# Mutations in a minibinder against HutX

The target was HutX, a cytosolic carrier protein for heme utilization from Desulfovibrio.

Target sequence: MSDFVQVVRQKVTENPSVMLMSLAKELGRPEADVVAALPDEMRVRVSKNDFGAIWAAMTGWESCTFITIGCGGVVEVEGKLPQGNFMHGMFNLTDKQCPLGGHLFINRLEHIWFVSKPFFNKESHSVQFFDAAGDQMFAVYLGRNEQREIIPSVKEAYMHMRSEFAV

Starting binder sequence: MTRAERNDEAYQAAISTRRFRDAFPDELADLAMSVLDKQLRSGGRDQEALEVLAEAIWLAQNGDYERAKRLLRAFVRRHGLR

Predicted structure:
Amino acid sequence: MSDFVQVVRQKVTENPSVMLMSLAKELGRPEADVVAALPDEMRVRVSKNDFGAIWAAMTGWESCTFITIGCGGVVEVEGKLPQGNFMHGMFNLTDKQCPLGGHLFINRLEHIWFVSKPFFNKESHSVQFFDAAGDQMFAVYLGRNEQREIIPSVKEAYMHMRSEFAV
Amino acid sequence: MTRAERNDEAYQAAISTRRFRDAFPDELADLAMSVLDKQLRSGGRDQEALEVLAEAIWLAQNGDYERAKRLLRAFVRRHGLR
Repeated sequence: MSDFVQVVRQKVTENPSVMLMSLAKELGRPEADVVAALPDEMRVRVSKNDFGAIWAAMTGWESCTFITIGCGGVVEVEGKLPQGNFMHGMFNLTDKQCPLGGHLFINRLEHIWFVSKPFFNKESHSVQFFDAAGDQMFAVYLGRNEQREIIPSVKEAYMHMRSEFAV
Repeated sequence: MTRAERNDEAYQAAISTRRFRDAFPDELADLAMSVLDKQLRSGGRDQEALEVLAEAIWLAQNGDYERAKRLLRAFVRRHGLR
């Protein structure tokens, strides 16, 4: 086990809710490296070539929160994830009935991770997408009900995806 | 983790507003947003606001929601916030 991996696992043991961005900044490493160093139960590596299948599966979720951080802000969109199509190195979001629209520059995508790690002691699961530099491009968090609990059908779907797409 | 790193983590958590509200009770989240707003209006210069926010989030993370709320309410009242 490398020194970096040992440090990440120690810090996560001390505080399971530590934010990945904060740990990456503290350790001077890209966020994707921190994710890769998490305890095995907290992360699943999947192939970037499965982006289309993973995204299609997530469109079946009752709800999610799509988050992107950068370029002047933090943008969060809650609701159904739209279908899309591949288009000249981009993924075009085409479902006008969904709140999220636009284009994802998936030609820049290098890593996809399934992450299961608490956020301030609350259960949290997400699919996180990283570029070649290891910086997060965007993430999709499992949807929650009005009681702020993860929707059971969405959690069931996510757990099947963890098994199905694991490399 | 240094004090500055803990403060930065609290700030980064709070600006992810939907995720933050998913993790904390509504009243605590509302109070924290008022304190965050004061920090943002200062251009990042309000060290007290940042430290109060970080301490309240740490208390809440350890299950002490009532003490976290009392800390935030005191700050809100002292500074005449919403």

All structures, contacts and outcomes below were computed predictions, not measurements.

## Trial 1: Glu5→His/Asp8→Gln

In the binder's helix 1, Glu5 lay against the target's like-charged Glu26, and Asp8 formed a salt bridge with target Lys25. The variant came out behind the starting design in the prediction. It had no reliable pose, so its contacts could not be read. In this arrangement, losing the salt bridge may have outweighed any relief from repulsion.

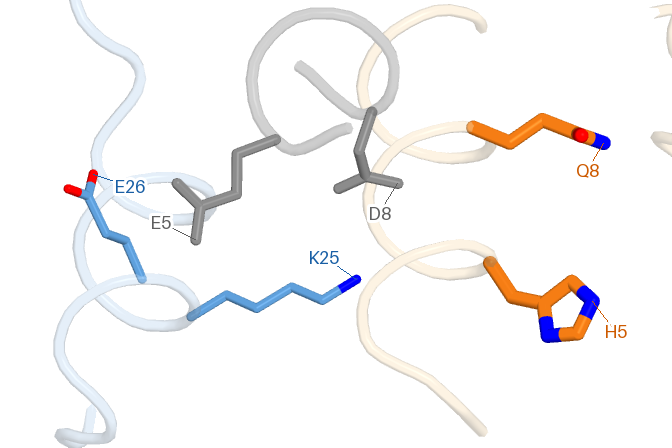
Glu5→His/Asp8→Gln laid onto the earlier pose, with old side chains gray, new ones orange, and target Lys25 and Glu26 blue. Each close-up shows one of several predicted models, with close polar atoms joined by dashes; only those that persist from model to model count as bonds in the text.

## Trial 2: Met1→His/Thr17→Asn

The binder's Met1 had no lasting target contact, while its loop residue Thr17 made a backbone hydrogen bond to target Glu76. The prediction put this pair behind the start and left its placement uncertain. Asparagine favors different backbone shapes from threonine and may have unsettled the loop.

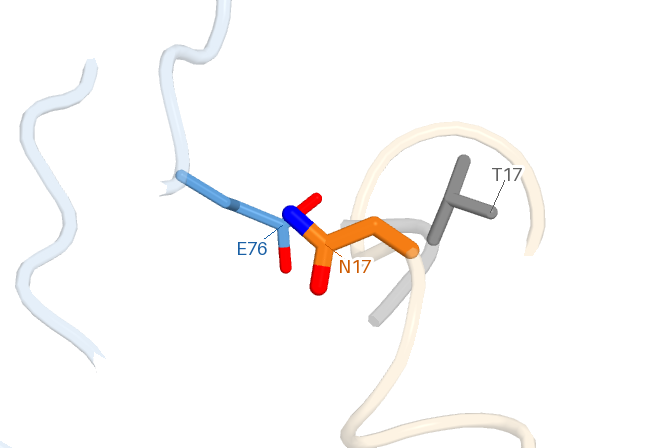
Thr17→Asn laid onto the earlier pose, beside target Glu76.

## Trial 3: Met1→His/Ile15→Met/Arg19→Ile

Met1→His returned with two interface mutations. Ile15 in helix 1 touched target Val74. Arg19 in helix 2 rested against target Ile67, Phe119 and Tyr141, hydrogen-bonding to that tyrosine and, through its backbone, to target Glu76. This variant also came out behind, without a dependable pose. Isoleucine lacks arginine's reach and polar tip, a plausible cause that was not isolated.

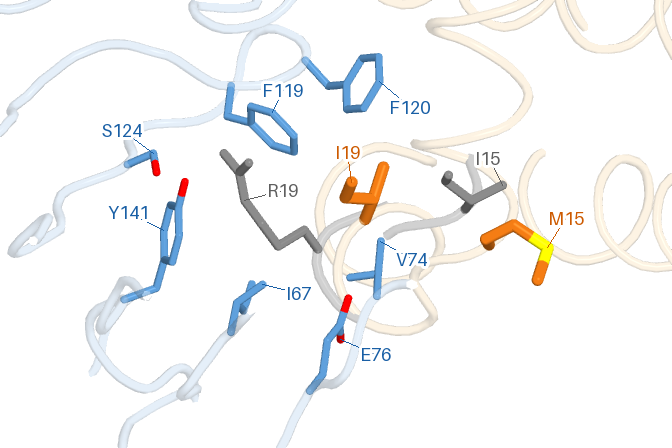
Arg19→Ile/Ile15→Met among target residues including Ile67, Val74, Phe119 and Tyr141.

## Trial 4: Glu9→Leu/Ala13→Ile

In helix 1, Glu9 touched target Val18 and Met19 and hydrogen-bonded to the methionine's backbone, while Ala13 touched target Phe120. The pair came out far ahead in the prediction and became the best design so far.

The pose shifted, with both new side chains meeting target Phe120. Binder Ile15 reached target Met19, and binder Ser16 reached target Phe119. Larger nonpolar side chains probably covered this hydrophobic surface better, enough to offset losses such as the salt bridge from binder Asp8.

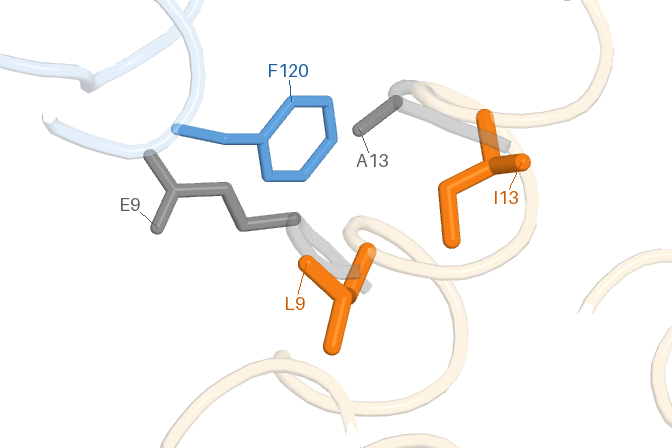
Glu9→Leu/Ala13→Ile at target Phe120, with the old binder laid onto the new pose.

## Trial 5: Tyr11→Ile/Arg19→Trp/Arg21→Glu

Tyr11 in helix 1 grazed target Met19 and Met21. In helix 2, Arg19 retained its packing but now hydrogen-bonded to target Ser124, and the backbone of Arg21 bonded to target Arg148. The variant fell far behind the best design so far in the prediction, with no clear placement. Tryptophan may have been too bulky, although the other two mutations could also have contributed.

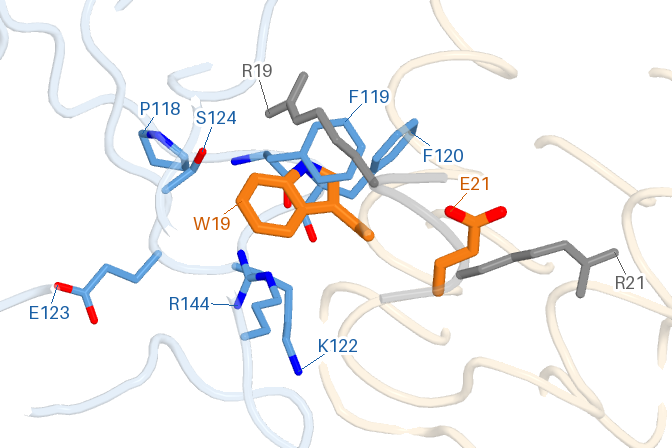
Arg19→Trp/Arg21→Glu laid onto the earlier pose, near target Phe119, Phe120, Ser124 and Arg144.

## Trial 6: Asp8→Asn/Asp22→His

Binder Asp8 now hydrogen-bonded to target Ser22, and Asp22 in helix 2 sat near the like charge of target Glu78. Replacing both acids left the design far behind in the prediction. No trustworthy pose emerged, and the earlier contacts did not explain the result, since asparagine can still hydrogen-bond and histidine should have eased the repulsion.

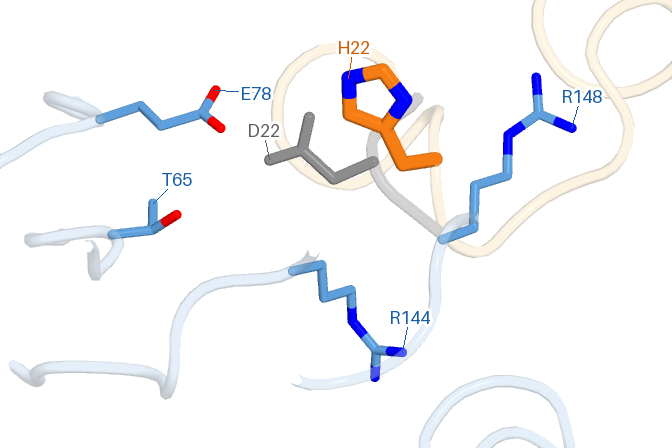
Asp22→His with target Thr65, Glu78, Arg144 and Arg148.

## Trial 7: Leu9→Val/Arg19→Leu/Ile57→Leu

Leu9 in helix 1 and Ile57 in helix 4 both touched target Phe120, while binder Arg19 lay against target Ile67, Phe119 and Tyr141. In the prediction, the combination came out far behind. Its pose was unresolved. Leucine could not supply arginine's side-chain hydrogen bond, and the other mutations may have loosened the fit around target Phe120.

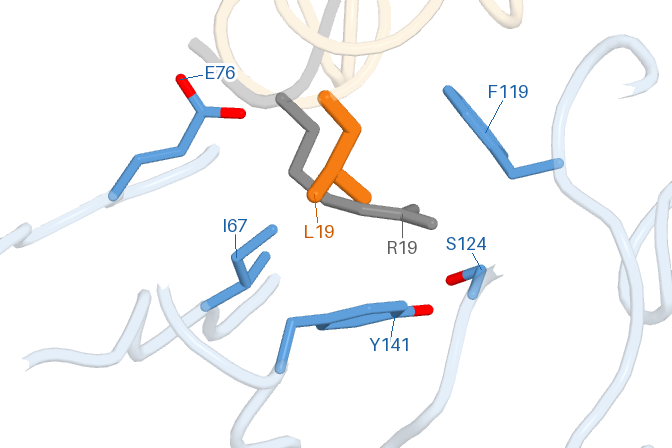
Arg19→Leu with target Ile67, Glu76, Phe119, Ser124 and Tyr141.

## Trial 8: Leu9→Ala/Phe24→Gln

Binder Leu9 leaned on target Phe120, and Phe24, in the loop after helix 2, touched target Phe120 and Lys122. This pair landed far behind in the prediction and could not be placed reliably. Shortening one side chain and making the other polar probably stripped hydrophobic cover from the target's ring.

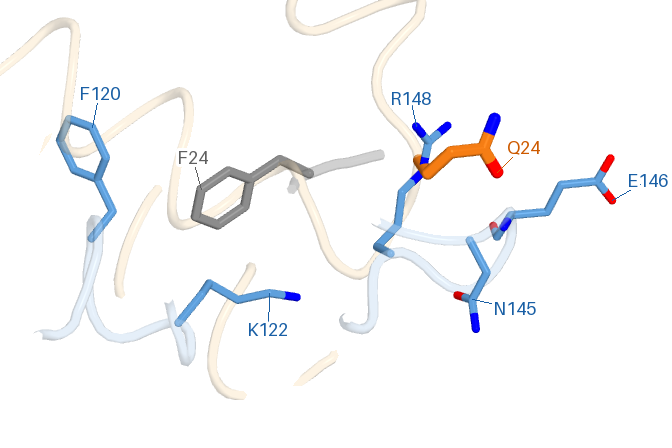
Phe24→Gln laid onto the earlier pose, near target Phe120, Lys122 and Arg148.

## Trial 9: Pro25→Gly/Gln47→Arg/Tyr65→Val

The binder's loop residue Pro25 brushed target Arg148, Tyr65 in helix 5 brushed target Lys122, and Gln47 in helix 4 had no regular partner. The variant came out about level in the prediction and was not kept. In a shifted pose, binder Ala10 met target Met19, Met21 and Ser22, while binder Leu9 and Ile13 left target Phe120. The new residues made little or no contact, and the gains and losses may have cancelled.

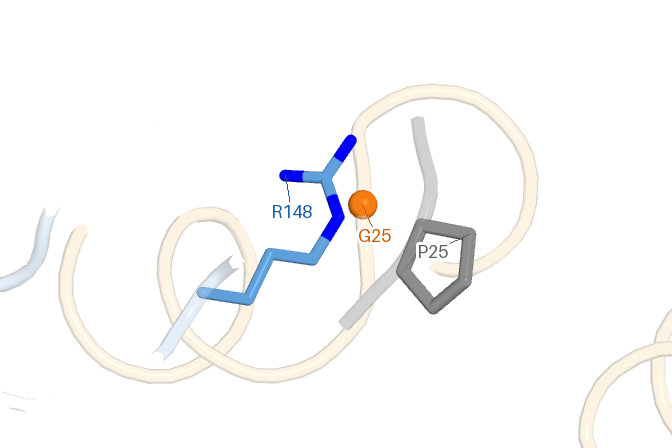
Pro25→Gly beside target Arg148.

## Trial 10: Gln12→Tyr/Arg19→Trp/Asp22→Gln

Gln12 in helix 1 touched target Met19 and Phe120. Binder Arg19 occupied its site by target Phe119, and binder Asp22 lay near target Glu78. The prediction placed the variant far behind, with no settled pose. As in trial 5, a rigid tryptophan may have fitted poorly where a flexible arginine had been, though again it was not tested alone.

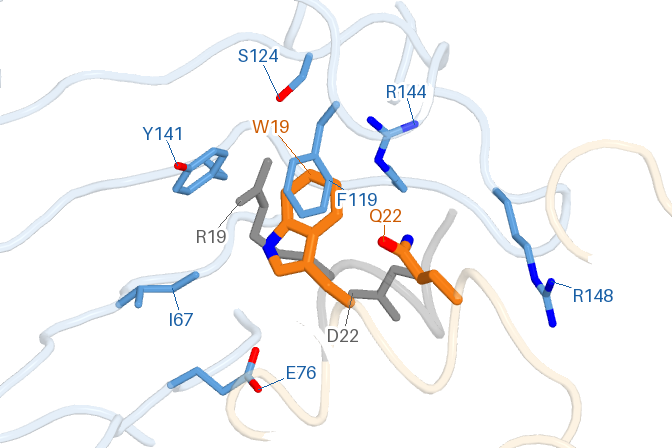
Arg19→Trp/Asp22→Gln among target residues including Ile67, Phe119, Tyr141 and Arg148.

## Trial 11: Phe24→Val/Gln39→Ile/Asn62→Arg

Binder Phe24 lay against target Phe120 and Lys122, whereas Gln39 in helix 3 and Asn62 in helix 4 made no consistent contact. These mutations came out ahead in the prediction and were carried forward.

Val24 still touched target Phe120 and added a backbone hydrogen bond to target Arg148. Binder Arg62 just reached target Glu14 and Asn121, while Ile39 stayed off the interface. The pose shifted, taking binder Leu9 and Ile13 off target Phe120 and bringing Ile13 to target Val74. A smaller but still nonpolar residue at position 24 may have let the binder settle better, but no single mutation could be credited.

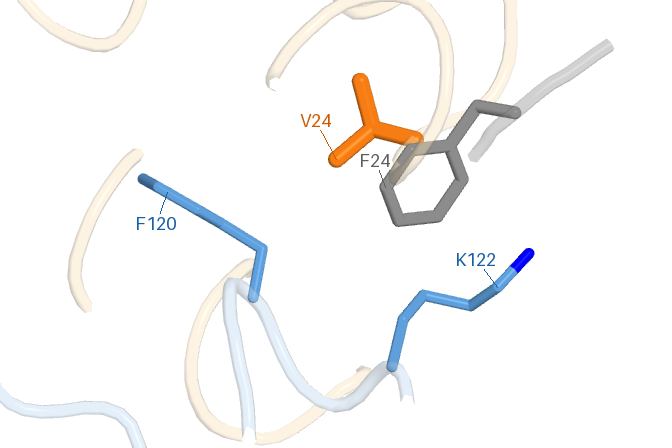
Phe24→Val with target Phe120 and Lys122.

## Trial 12: Asp8→Leu/Trp58→Glu

By now neither Asp8 in helix 1 nor Trp58 in helix 4 had a stable target contact. The prediction put the pair ahead, making it the best design so far.

Neither new residue engaged the target steadily. Elsewhere, binder Ala10 reached target Met19, binder Thr17 reached target Val74, and binder Asp22 formed a salt bridge with target Arg148, while some other packing was lost. The benefit was presumably indirect, and the contacts did not show how it arose.

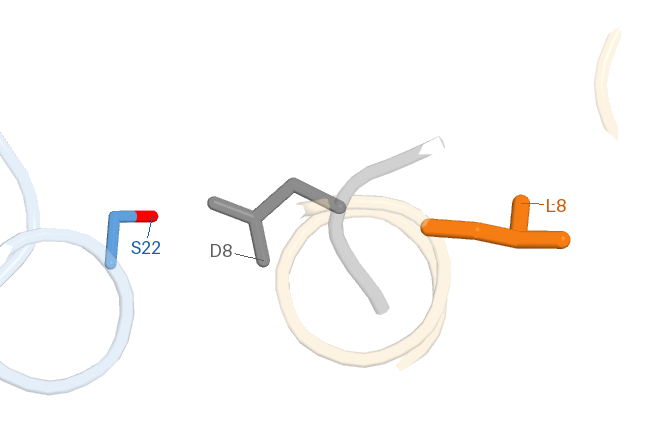
Asp8→Leu near target Ser22.

## Trial 13: Arg21→Asn/Arg62→Leu

Binder Arg21 bonded through its backbone to target Arg148, and binder Arg62 hydrogen-bonded to the backbone of target Glu14. The result was roughly even in the prediction, so neither mutation was kept. Asn21 preserved the backbone bond, which needs no particular side chain. Leu62 rested on target Asn15, perhaps compensating for the lost hydrogen bond.

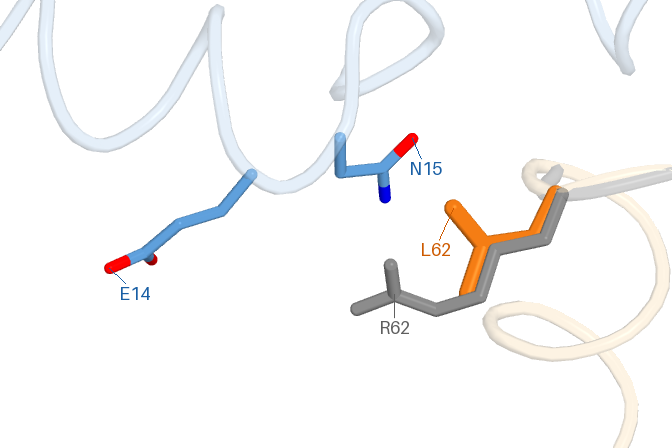
Arg62→Leu with target Glu14 and Asn15.

## Trial 14: Arg18→Asn/Arg19→Phe

Both of these helix 2 arginines made backbone hydrogen bonds to target Glu76. Arg18 also formed a salt bridge with target Glu78, and Arg19 bonded to target Ser124. The variant came out behind in the prediction.

The backbone bonds survived, and Phe19 contacted target Thr65, Ile67, Phe119 and Tyr141. The salt bridge and the serine hydrogen bond were gone, suggesting that packing alone could not replace these polar interactions.

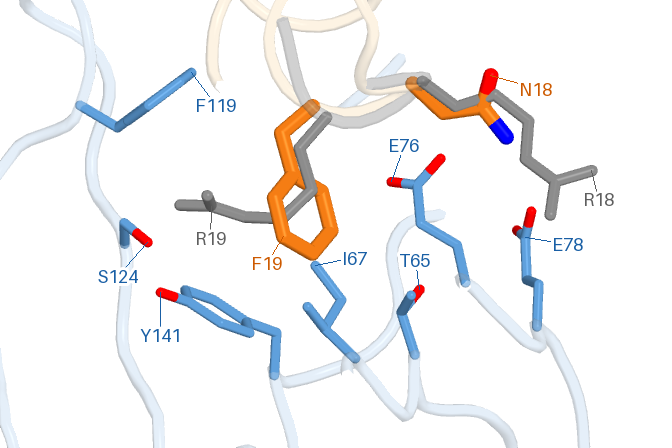
Arg18→Asn/Arg19→Phe among target residues including Glu76, Glu78, Phe119 and Ser124.

## Trial 15: Ile57→Pro/Ala60→Asp

Ile57 and Ala60, about a turn apart in helix 4, both touched target Phe120. This pair finished far behind in the prediction, without a credible pose. Proline tends to break helices and aspartate is costly to bury against a nonpolar ring, so either could have been responsible.

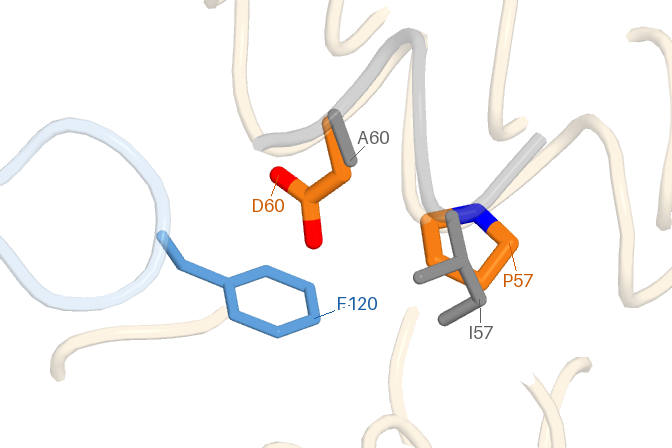
Ile57→Pro/Ala60→Asp beside target Phe120.

## Trial 16: Asn7→Ala/Ala60→Val/His79→Arg

Asn7 in helix 1 hydrogen-bonded to target Ser22, binder Ala60 touched target Phe120, and His79 in helix 5 had no persistent contact. The variant came out far behind in the prediction.

Ala7 lost the hydrogen bond, and Arg79 found no partner. Val60 still touched target Phe120, but binder Val24 no longer did, and the salt bridge from binder Asp22 disappeared. Valine's extra bulk may have pushed the surfaces apart, though its effect could not be separated from the loss at position 7.

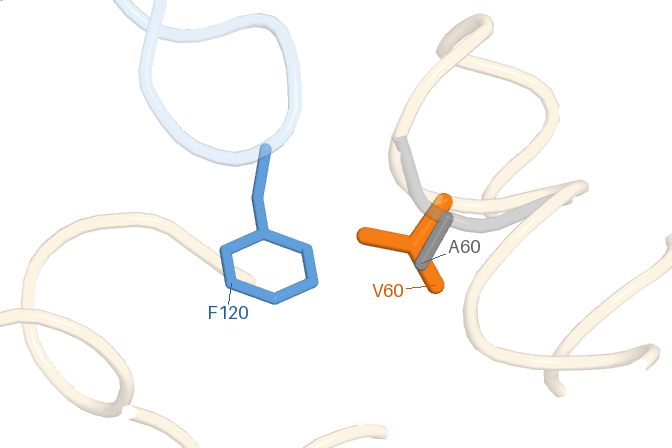
Ala60→Val beside target Phe120.

## The resulting design and what the predictions favored

The best design overall came from trial 12 and stood far ahead of the start in the prediction. It carried Asp8→Leu/Glu9→Leu/Ala13→Ile/Phe24→Val/Gln39→Ile/Trp58→Glu/Asn62→Arg.

Final binder sequence: MTRAERNLLAYQIAISTRRFRDAVPDELADLAMSVLDKILRSGGRDQEALEVLAEAIELAQRGDYERAKRLLRAFVRRHGLR

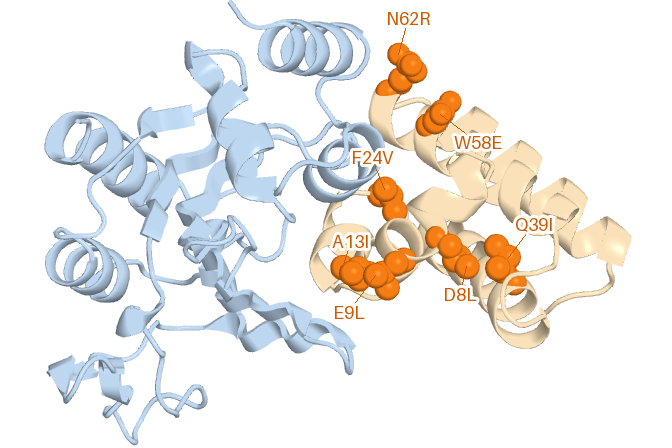
The whole final complex, with the target pale blue, the binder pale orange and side chains that differ from the start as orange spheres.

The predictions favored a close nonpolar fit around target Phe120, supplied by binder Ala14, Phe20, Val24, Ile57 and Ala60. Nearby, binder Ala10, Tyr11 and Ile13 covered the patch formed by target Met19, Met21 and Ile69. The largest predicted gain came with leucine at position 9 and isoleucine at 13 together.

Polar contacts completed the modelled interface. Binder Arg18 and Arg19 held target Glu76 through their backbones, with the former's positive charge facing target Glu78. Position 19 appeared to need a long side chain able both to pack and to hydrogen-bond. Acids at binder positions 22 and 26 paired with target Arg148, and binder Asn7 and Gln61 added hydrogen bonds.

The predictions argued against replacing binder Arg19, as every variant that did so fell behind. They also disfavored proline in helix 4, a polar residue at 24, and charge or extra bulk at 60. Because mutations always came in groups, each of these preferences remained an inference.